The target is a NIPSNAP domain-containing protein from Alphaproteobacteria, possibly a single domain of the full protein. Its site is mostly helical, with small contributions from strands and a loop.

Target sequence: MTLSAISRYRGGAIDEVAPLARTLKGIYLKYGVGYRLSRFQTGPNEGEWLVIVTYADATAYEKAQALLAQDLECQQVFIEIAKFAKRISREMVVDLDL

Starting antibody Fv: VH: QVQLQESGPGLVKPSETLSLTCTVSGGSISSLAYSWGWIRQPPGKGLEWIGSILGIGHTQYNPSLKSRVTISVDTSKNQFSLKMNSMTAADTAVYYCARRRALDFDRFDVPELFLFGYWGQGTLVTVSS VL: QSALTQPPSVSGAPGQRVAISCTGSSANIGRYGNVHWYQQLPRTAPKLLIYGNSKRASGVPDRFSGSQSGTSASLVITGLQPEDEADYFCQSYDSRLKSLVFGTGTKVTVL

H: and L: mark the binder's heavy and light chains, and unprefixed residues belong to the target. Numbering runs sequentially along each chain, without an antibody numbering scheme. Every structure and outcome here comes from computation, with nothing measured at the bench. Each candidate is built on the best design so far, the parent, and compared with it.

Problem: Does H:R100G affect how the antibody binds the target?

Solution: It seems to: predicted binding weakens. In CDR-H3, H:R100 hydrogen bonds to Q75 and the backbone of Q70. Glycine has no side chain to do either, and the candidate cannot be placed reliably on the target. The parent stays.

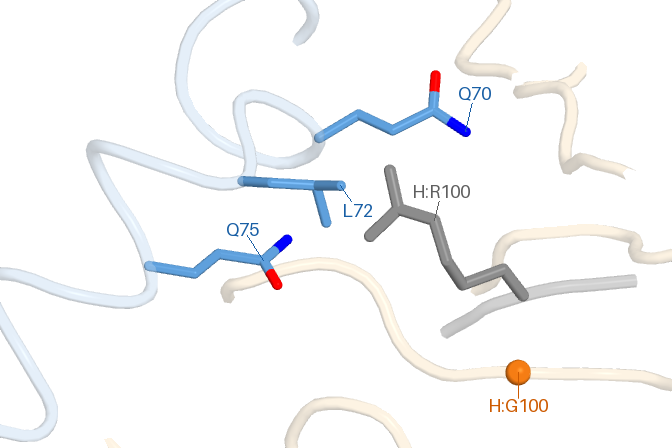
H:R100G near Q70, L72 and Q75, with the old side chain gray, the new one orange and target residues blue. These views use one predicted model apiece and draw its polar contacts as dashes; the text follows the consensus of the predictions, so the two can differ.

Problem: What's the verdict on H:L103M?

Solution: Favourable: predicted binding improves. This CDR-H3 residue keeps its backbone hydrogen bond with A69 and its packing on A69 and F78, and now also reaches C74 and Q75. The longer, flexible methionine probably fits this spot better, even though H:S35 and H:Q60 lose hydrogen bonds to Q70. This becomes the parent.

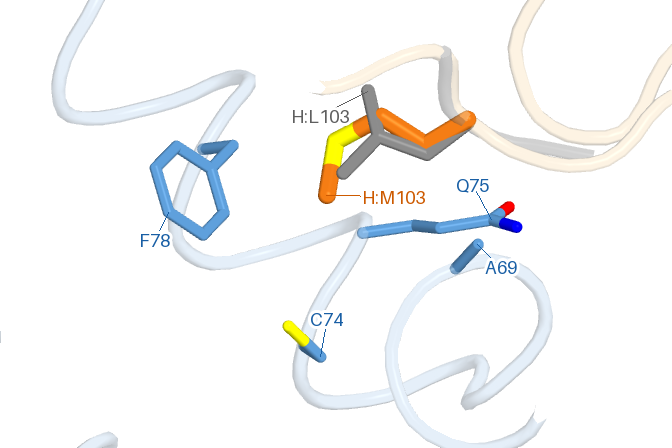
H:L103M with A69, C74, Q75 and F78.

Problem: Does H:L113A cost us anything in binding?

Solution: No, it is predicted to gain binding. The CDR-H3 leucine rests against Q75 and I79, whereas alanine only grazes Q75, so the contacts don't explain the gain. The substitution is carried forward.

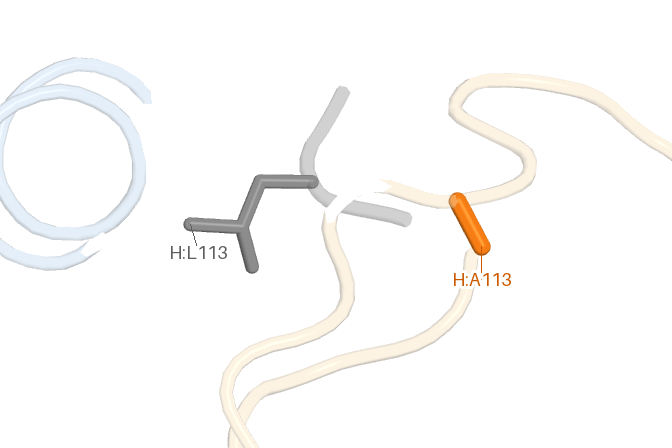
H:L113A, with the old binder laid onto the new pose and no target residue close enough to draw.

Problem: Is binding enhanced by the L:G33I variant?

Solution: No, it is sharply diminished in the prediction. This CDR-L1 glycine brushes E80 and K83, while isoleucine presses on Q76. A few contacts appear elsewhere, but L:R31 loses its hydrogen bond to T23 and L:Y32 lets go of E73. A bulky side chain may rearrange the loop. We keep the parent.

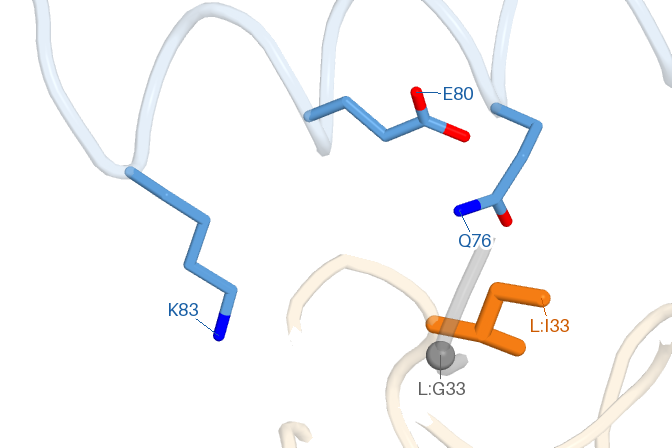
L:G33I with Q76, E80 and K83.

Problem: Do H:F105E, H:L115R and L:L100Y together affect binding?

Solution: They seem to: predicted binding weakens greatly, and no dependable pose emerges. In the parent's CDR-H3, H:F105 lies against L68, A69 and F78, and H:L115 skims Q75. In CDR-L3, L:L100 touches L72. Glutamate is a poor chemical match for the phenylalanine's greasy patch, but any of the substitutions could be responsible. None is kept.

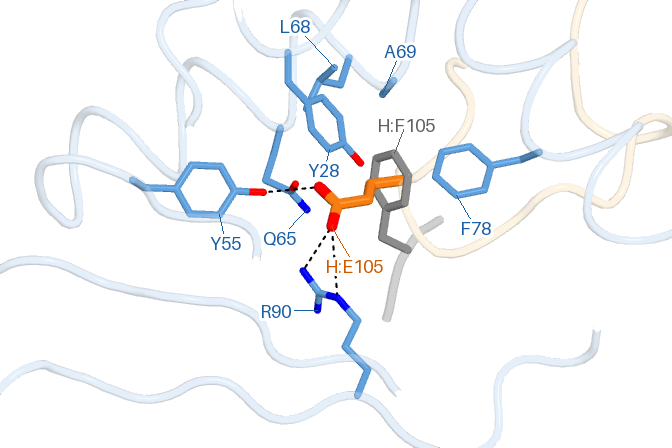
H:F105E with nearby residues including L68, A69 and F78.

Problem: What's the verdict on H:M103H?

Solution: Unfavourable, with much weaker predicted binding. Histidine preserves the backbone bond with A69 and the packing on A69, Q75 and F78, but misses C74, while H:F108 picks up A82. So small a change in contacts hardly explains the drop, though a rigid, polar ring may suit this spot poorly. Methionine stays.

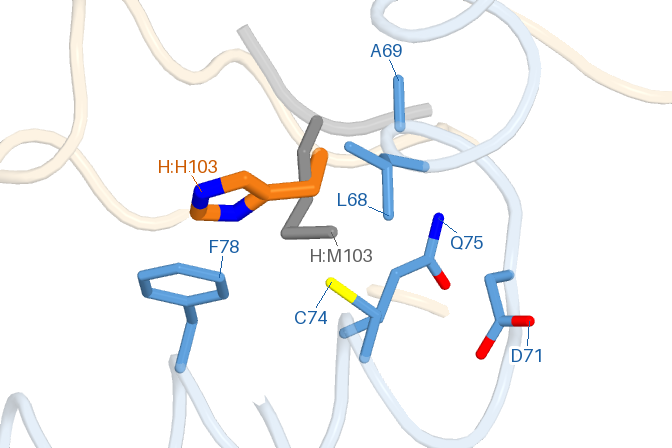
H:M103H with A69, C74, Q75 and F78.

Problem: Do H:F108L, L:G33V and L:S95G cost us anything?

Solution: Yes, some predicted binding is lost. In CDR-H3, H:L108 keeps the phenylalanine's contacts with F78 and R87 but not Y9. L:V33 grazes Q76, and CDR-L3's L:G95 gives up a faint touch on E73. Despite gains at H:Q60 and H:F114, CDR-L1 loses its bonds to T23 and E73, as with L:G33I. That makes valine a suspect, though it isn't isolated. The parent stands.

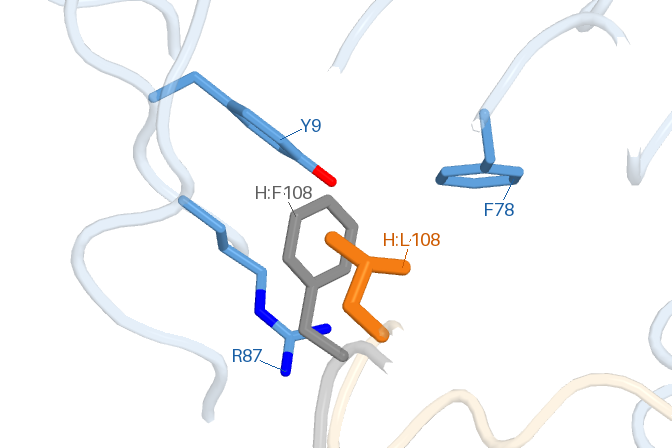
H:F108L with Y9, F78 and R87.

Problem: Is binding enhanced by H:A102P?

Solution: No, modelled binding falls steeply. Proline touches A69 and Q70 just as the CDR-H3 alanine does, and CDR-H2 gains contacts. However, neighbouring H:M103 stops packing on A69, and CDR-L1 loses its bonds to T23 and E73. Proline's constrained backbone may distort CDR-H3, so alanine remains.

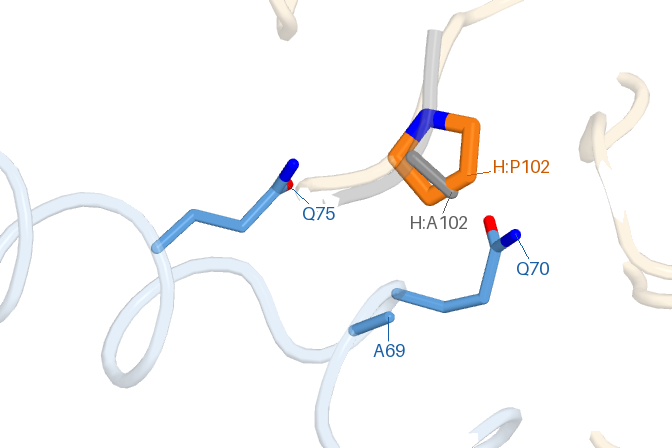
H:A102P with A69, Q70 and Q75.

Problem: Does H:Q60R change how well the antibody binds?

Solution: It appears to: predicted binding is far weaker. The CDR-H2 glutamine sits against L72. Arginine instead hydrogen bonds to Y31 and leans on Q70, which apparently doesn't make up for leaving L72 and adding a charge. The parent is unchanged.

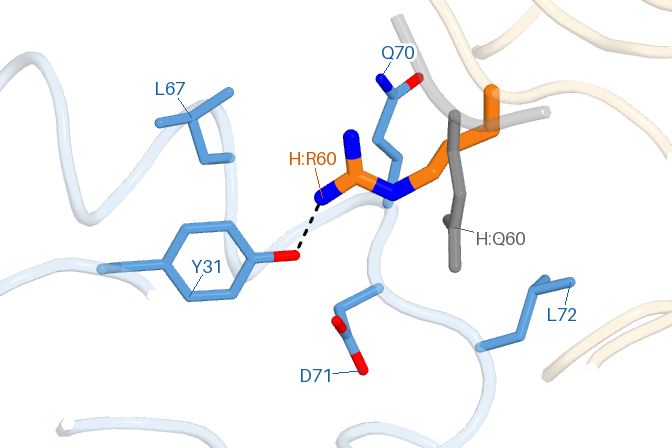
H:Q60R with Y31, Q70 and L72.

Problem: What's the verdict on H:F108D with H:L115G?

Solution: Unfavourable, with a large predicted loss. H:D108 makes a backbone hydrogen bond to R87 but abandons the phenylalanine's packing on Y9, F78 and R87. H:G115 loses a marginal touch on Q75, and the bond from L:R31 to T23 goes too. Lost hydrophobic packing is a plausible cause, but so is a looser loop from glycine. Neither is kept.

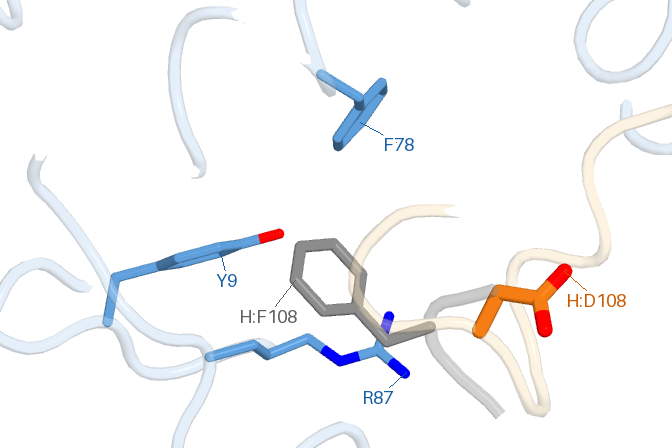
H:F108D with Y9, F78 and R87.

Problem: Do H:R100M and H:M103Q cost us binding?

Solution: Yes, a great deal by prediction, and the pose becomes too uncertain to read. Methionine cannot reproduce the hydrogen bonds from H:R100 to Q70 and Q75, and glutamine puts a polar group where H:M103 meets A69, C74, Q75 and F78. Either could matter. The parent holds.

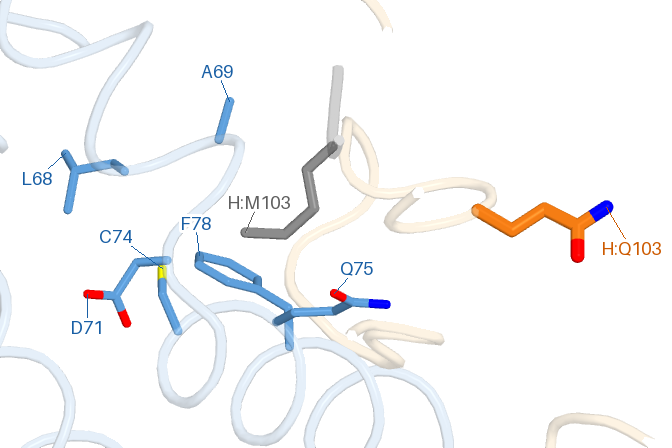
H:M103Q laid onto the earlier design's pose, near A69, C74, Q75 and F78.

Problem: Is binding enhanced by combining H:R100T, H:F105N and L:G33Y?

Solution: No, predicted binding is greatly diminished, and the pose shifts. H:T100 makes no lasting contact, H:N105 trades the L68, A69 and F78 patch for glancing touches on Q65 and R87, and L:Y33 meets Q76. New contacts form elsewhere, but H:M103 loses its backbone bond with A69. The blame can't be divided, and all three are dropped.

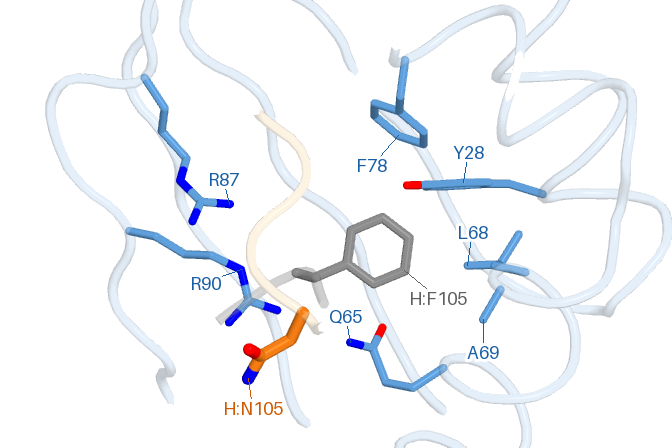
H:F105N with residues including Q65, L68, A69, F78 and R87.

Problem: Do H:S35V and H:L54I affect binding?

Solution: They seem to: predicted binding improves. In CDR-H1, valine packs on Q70, which the parent's serine only brushes. In CDR-H2, isoleucine keeps leucine's contacts with A66 and Q70. A snugger nonpolar fit around Q70 may be the reason, though neither substitution is tested alone. Both join the parent.

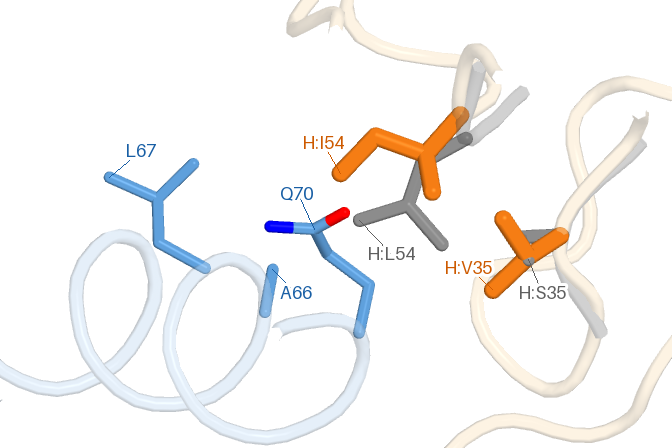
H:L54I and H:S35V with A66, L67 and Q70.

Problem: What's the verdict on L:Y32F?

Solution: Neutral, with predicted binding about unchanged. Without its hydroxyl, this CDR-L1 ring loses the hydrogen bond to E73 and its packing on E73 and V77, but keeps Q76 and E80. The E73 bond therefore looks dispensable, and its loss probably doesn't explain the earlier declines alone. Tyrosine stays in the parent.

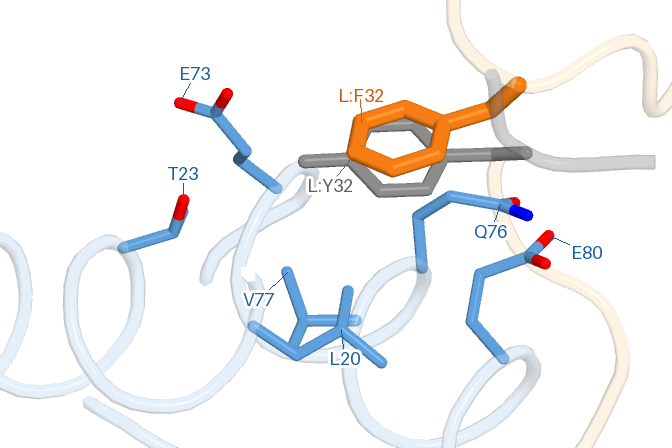
L:Y32F with E73, Q76, V77 and E80.

Problem: Do H:F108L, L:Y32H and L:N34Y cost us anything?

Solution: No, together they gain predicted binding. H:L108 contacts F78 and R87, where this parent's phenylalanine meets R87 and S89. L:H32 keeps E80 and reaches K83, leaving E73, Q76 and V77. L:Y34 swaps asparagine's hydrogen bond to Q76 for one to K83 and packs on I79, using both hydroxyl and ring. CDR-H1 and CDR-H2 add contacts, while H:D106 loses its salt bridge with R90. H:F108L also appears in a weaker candidate, so the credit belongs to the set, which becomes the parent.

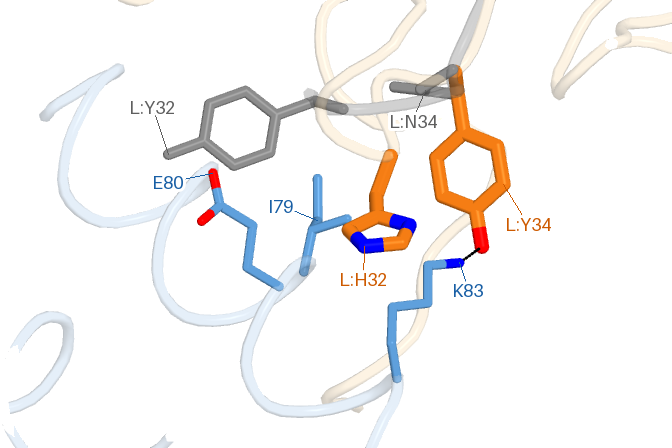
L:Y32H and L:N34Y near I79, E80 and K83, with the old binder laid onto the new pose.

Problem: Is binding enhanced by H:Q60M, H:F114N and L:H32Q?

Solution: No, it is predicted to diminish. H:M60 touches Q70, D71 and L72 but loses glutamine's hydrogen bond to the L72 backbone. In CDR-H3, H:F114 spans L72, Q75, Q76 and I79, whereas asparagine reaches only Q75. L:Q32 keeps K83 but loses E80, and the salt bridge from H:D109 to K83 breaks. These losses probably add up, and the parent stays.

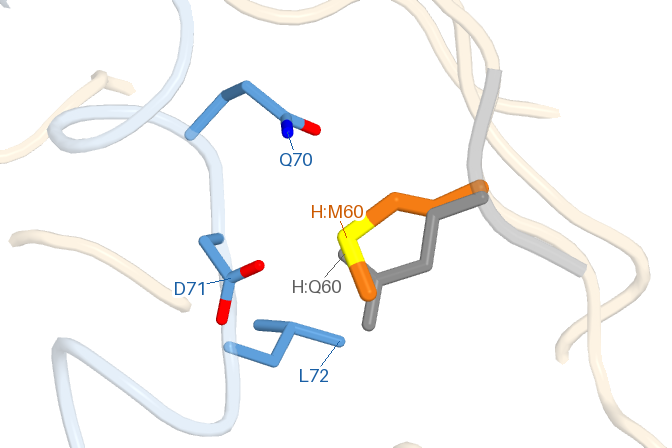
H:Q60M with Q70, D71 and L72.

Problem: Do H:D109Y, H:F114I and L:Y93E affect binding?

Solution: They seem to: predicted binding weakens sharply. In CDR-H3, H:Y109 loses aspartate's salt bridge with K83 and its contact with A82, while H:I114 keeps phenylalanine's partners. In CDR-L3, L:E93 holds L72 and bonds to the E73 backbone, but loses Q76. Elsewhere, the heavy chain gains polar contacts and sheds packing. The missing salt bridge and a new negative charge near E73 are both possible causes. None is kept.

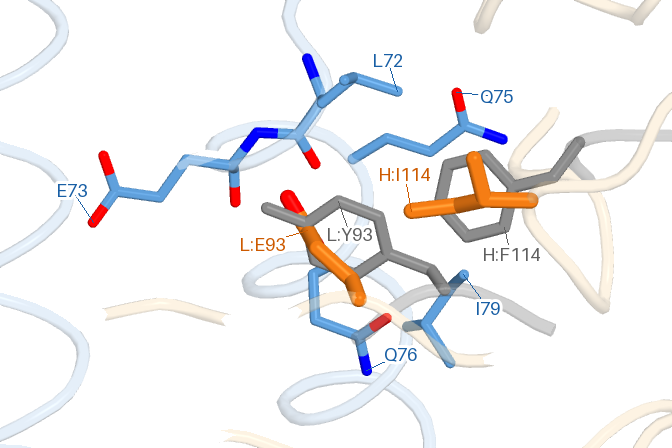
H:F114I and L:Y93E with L72, E73, Q75, Q76 and I79.

The best design overall carries H:S35V, H:L54I, H:L103M, H:F108L, H:L113A, L:Y32H and L:N34Y. Its interface is confidently modelled, and it is predicted to bind far better than the starting antibody.

Final sequence: VH: QVQLQESGPGLVKPSETLSLTCTVSGGSISSLAYVWGWIRQPPGKGLEWIGSIIGIGHTQYNPSLKSRVTISVDTSKNQFSLKMNSMTAADTAVYYCARRRAMDFDRLDVPEAFLFGYWGQGTLVTVSS VL: QSALTQPPSVSGAPGQRVAISCTGSSANIGRHGYVHWYQQLPRTAPKLLIYGNSKRASGVPDRFSGSQSGTSASLVITGLQPEDEADYFCQSYDSRLKSLVFGTGTKVTVL

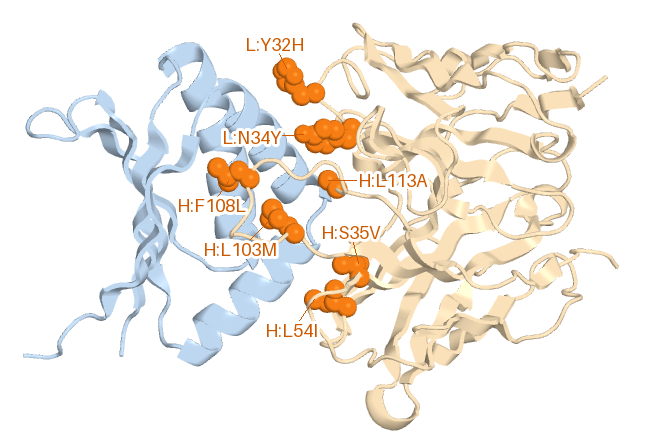
The final complex, with the target pale blue, the binder pale orange and side chains that differ from the start as orange spheres.

The predictions favour a binder that covers the helical surface around A69 and F78 with nonpolar side chains: flexible methionine at H:103, phenylalanine at H:105 and a hydrophobe at H:108. They also favour arginine at H:100 bonding to the Q70 backbone, branched hydrophobes at H:35 and H:54 against Q70, and glutamine at H:60 beside L72. H:F114, L:Y93 and L:L100 also gather around L72. At K83, the preferred design offers aspartate at H:109, histidine at L:32 and tyrosine at L:34, though their separate contributions are unresolved.

Small residues are favoured at H:102, H:113 and L:33. The predictions argue against proline at H:102, bulk at L:33, arginine at H:60, histidine at H:103 and removing H:R100. Polar replacements at H:105, H:108 and H:114 also look best avoided, although that evidence comes only from combined substitutions.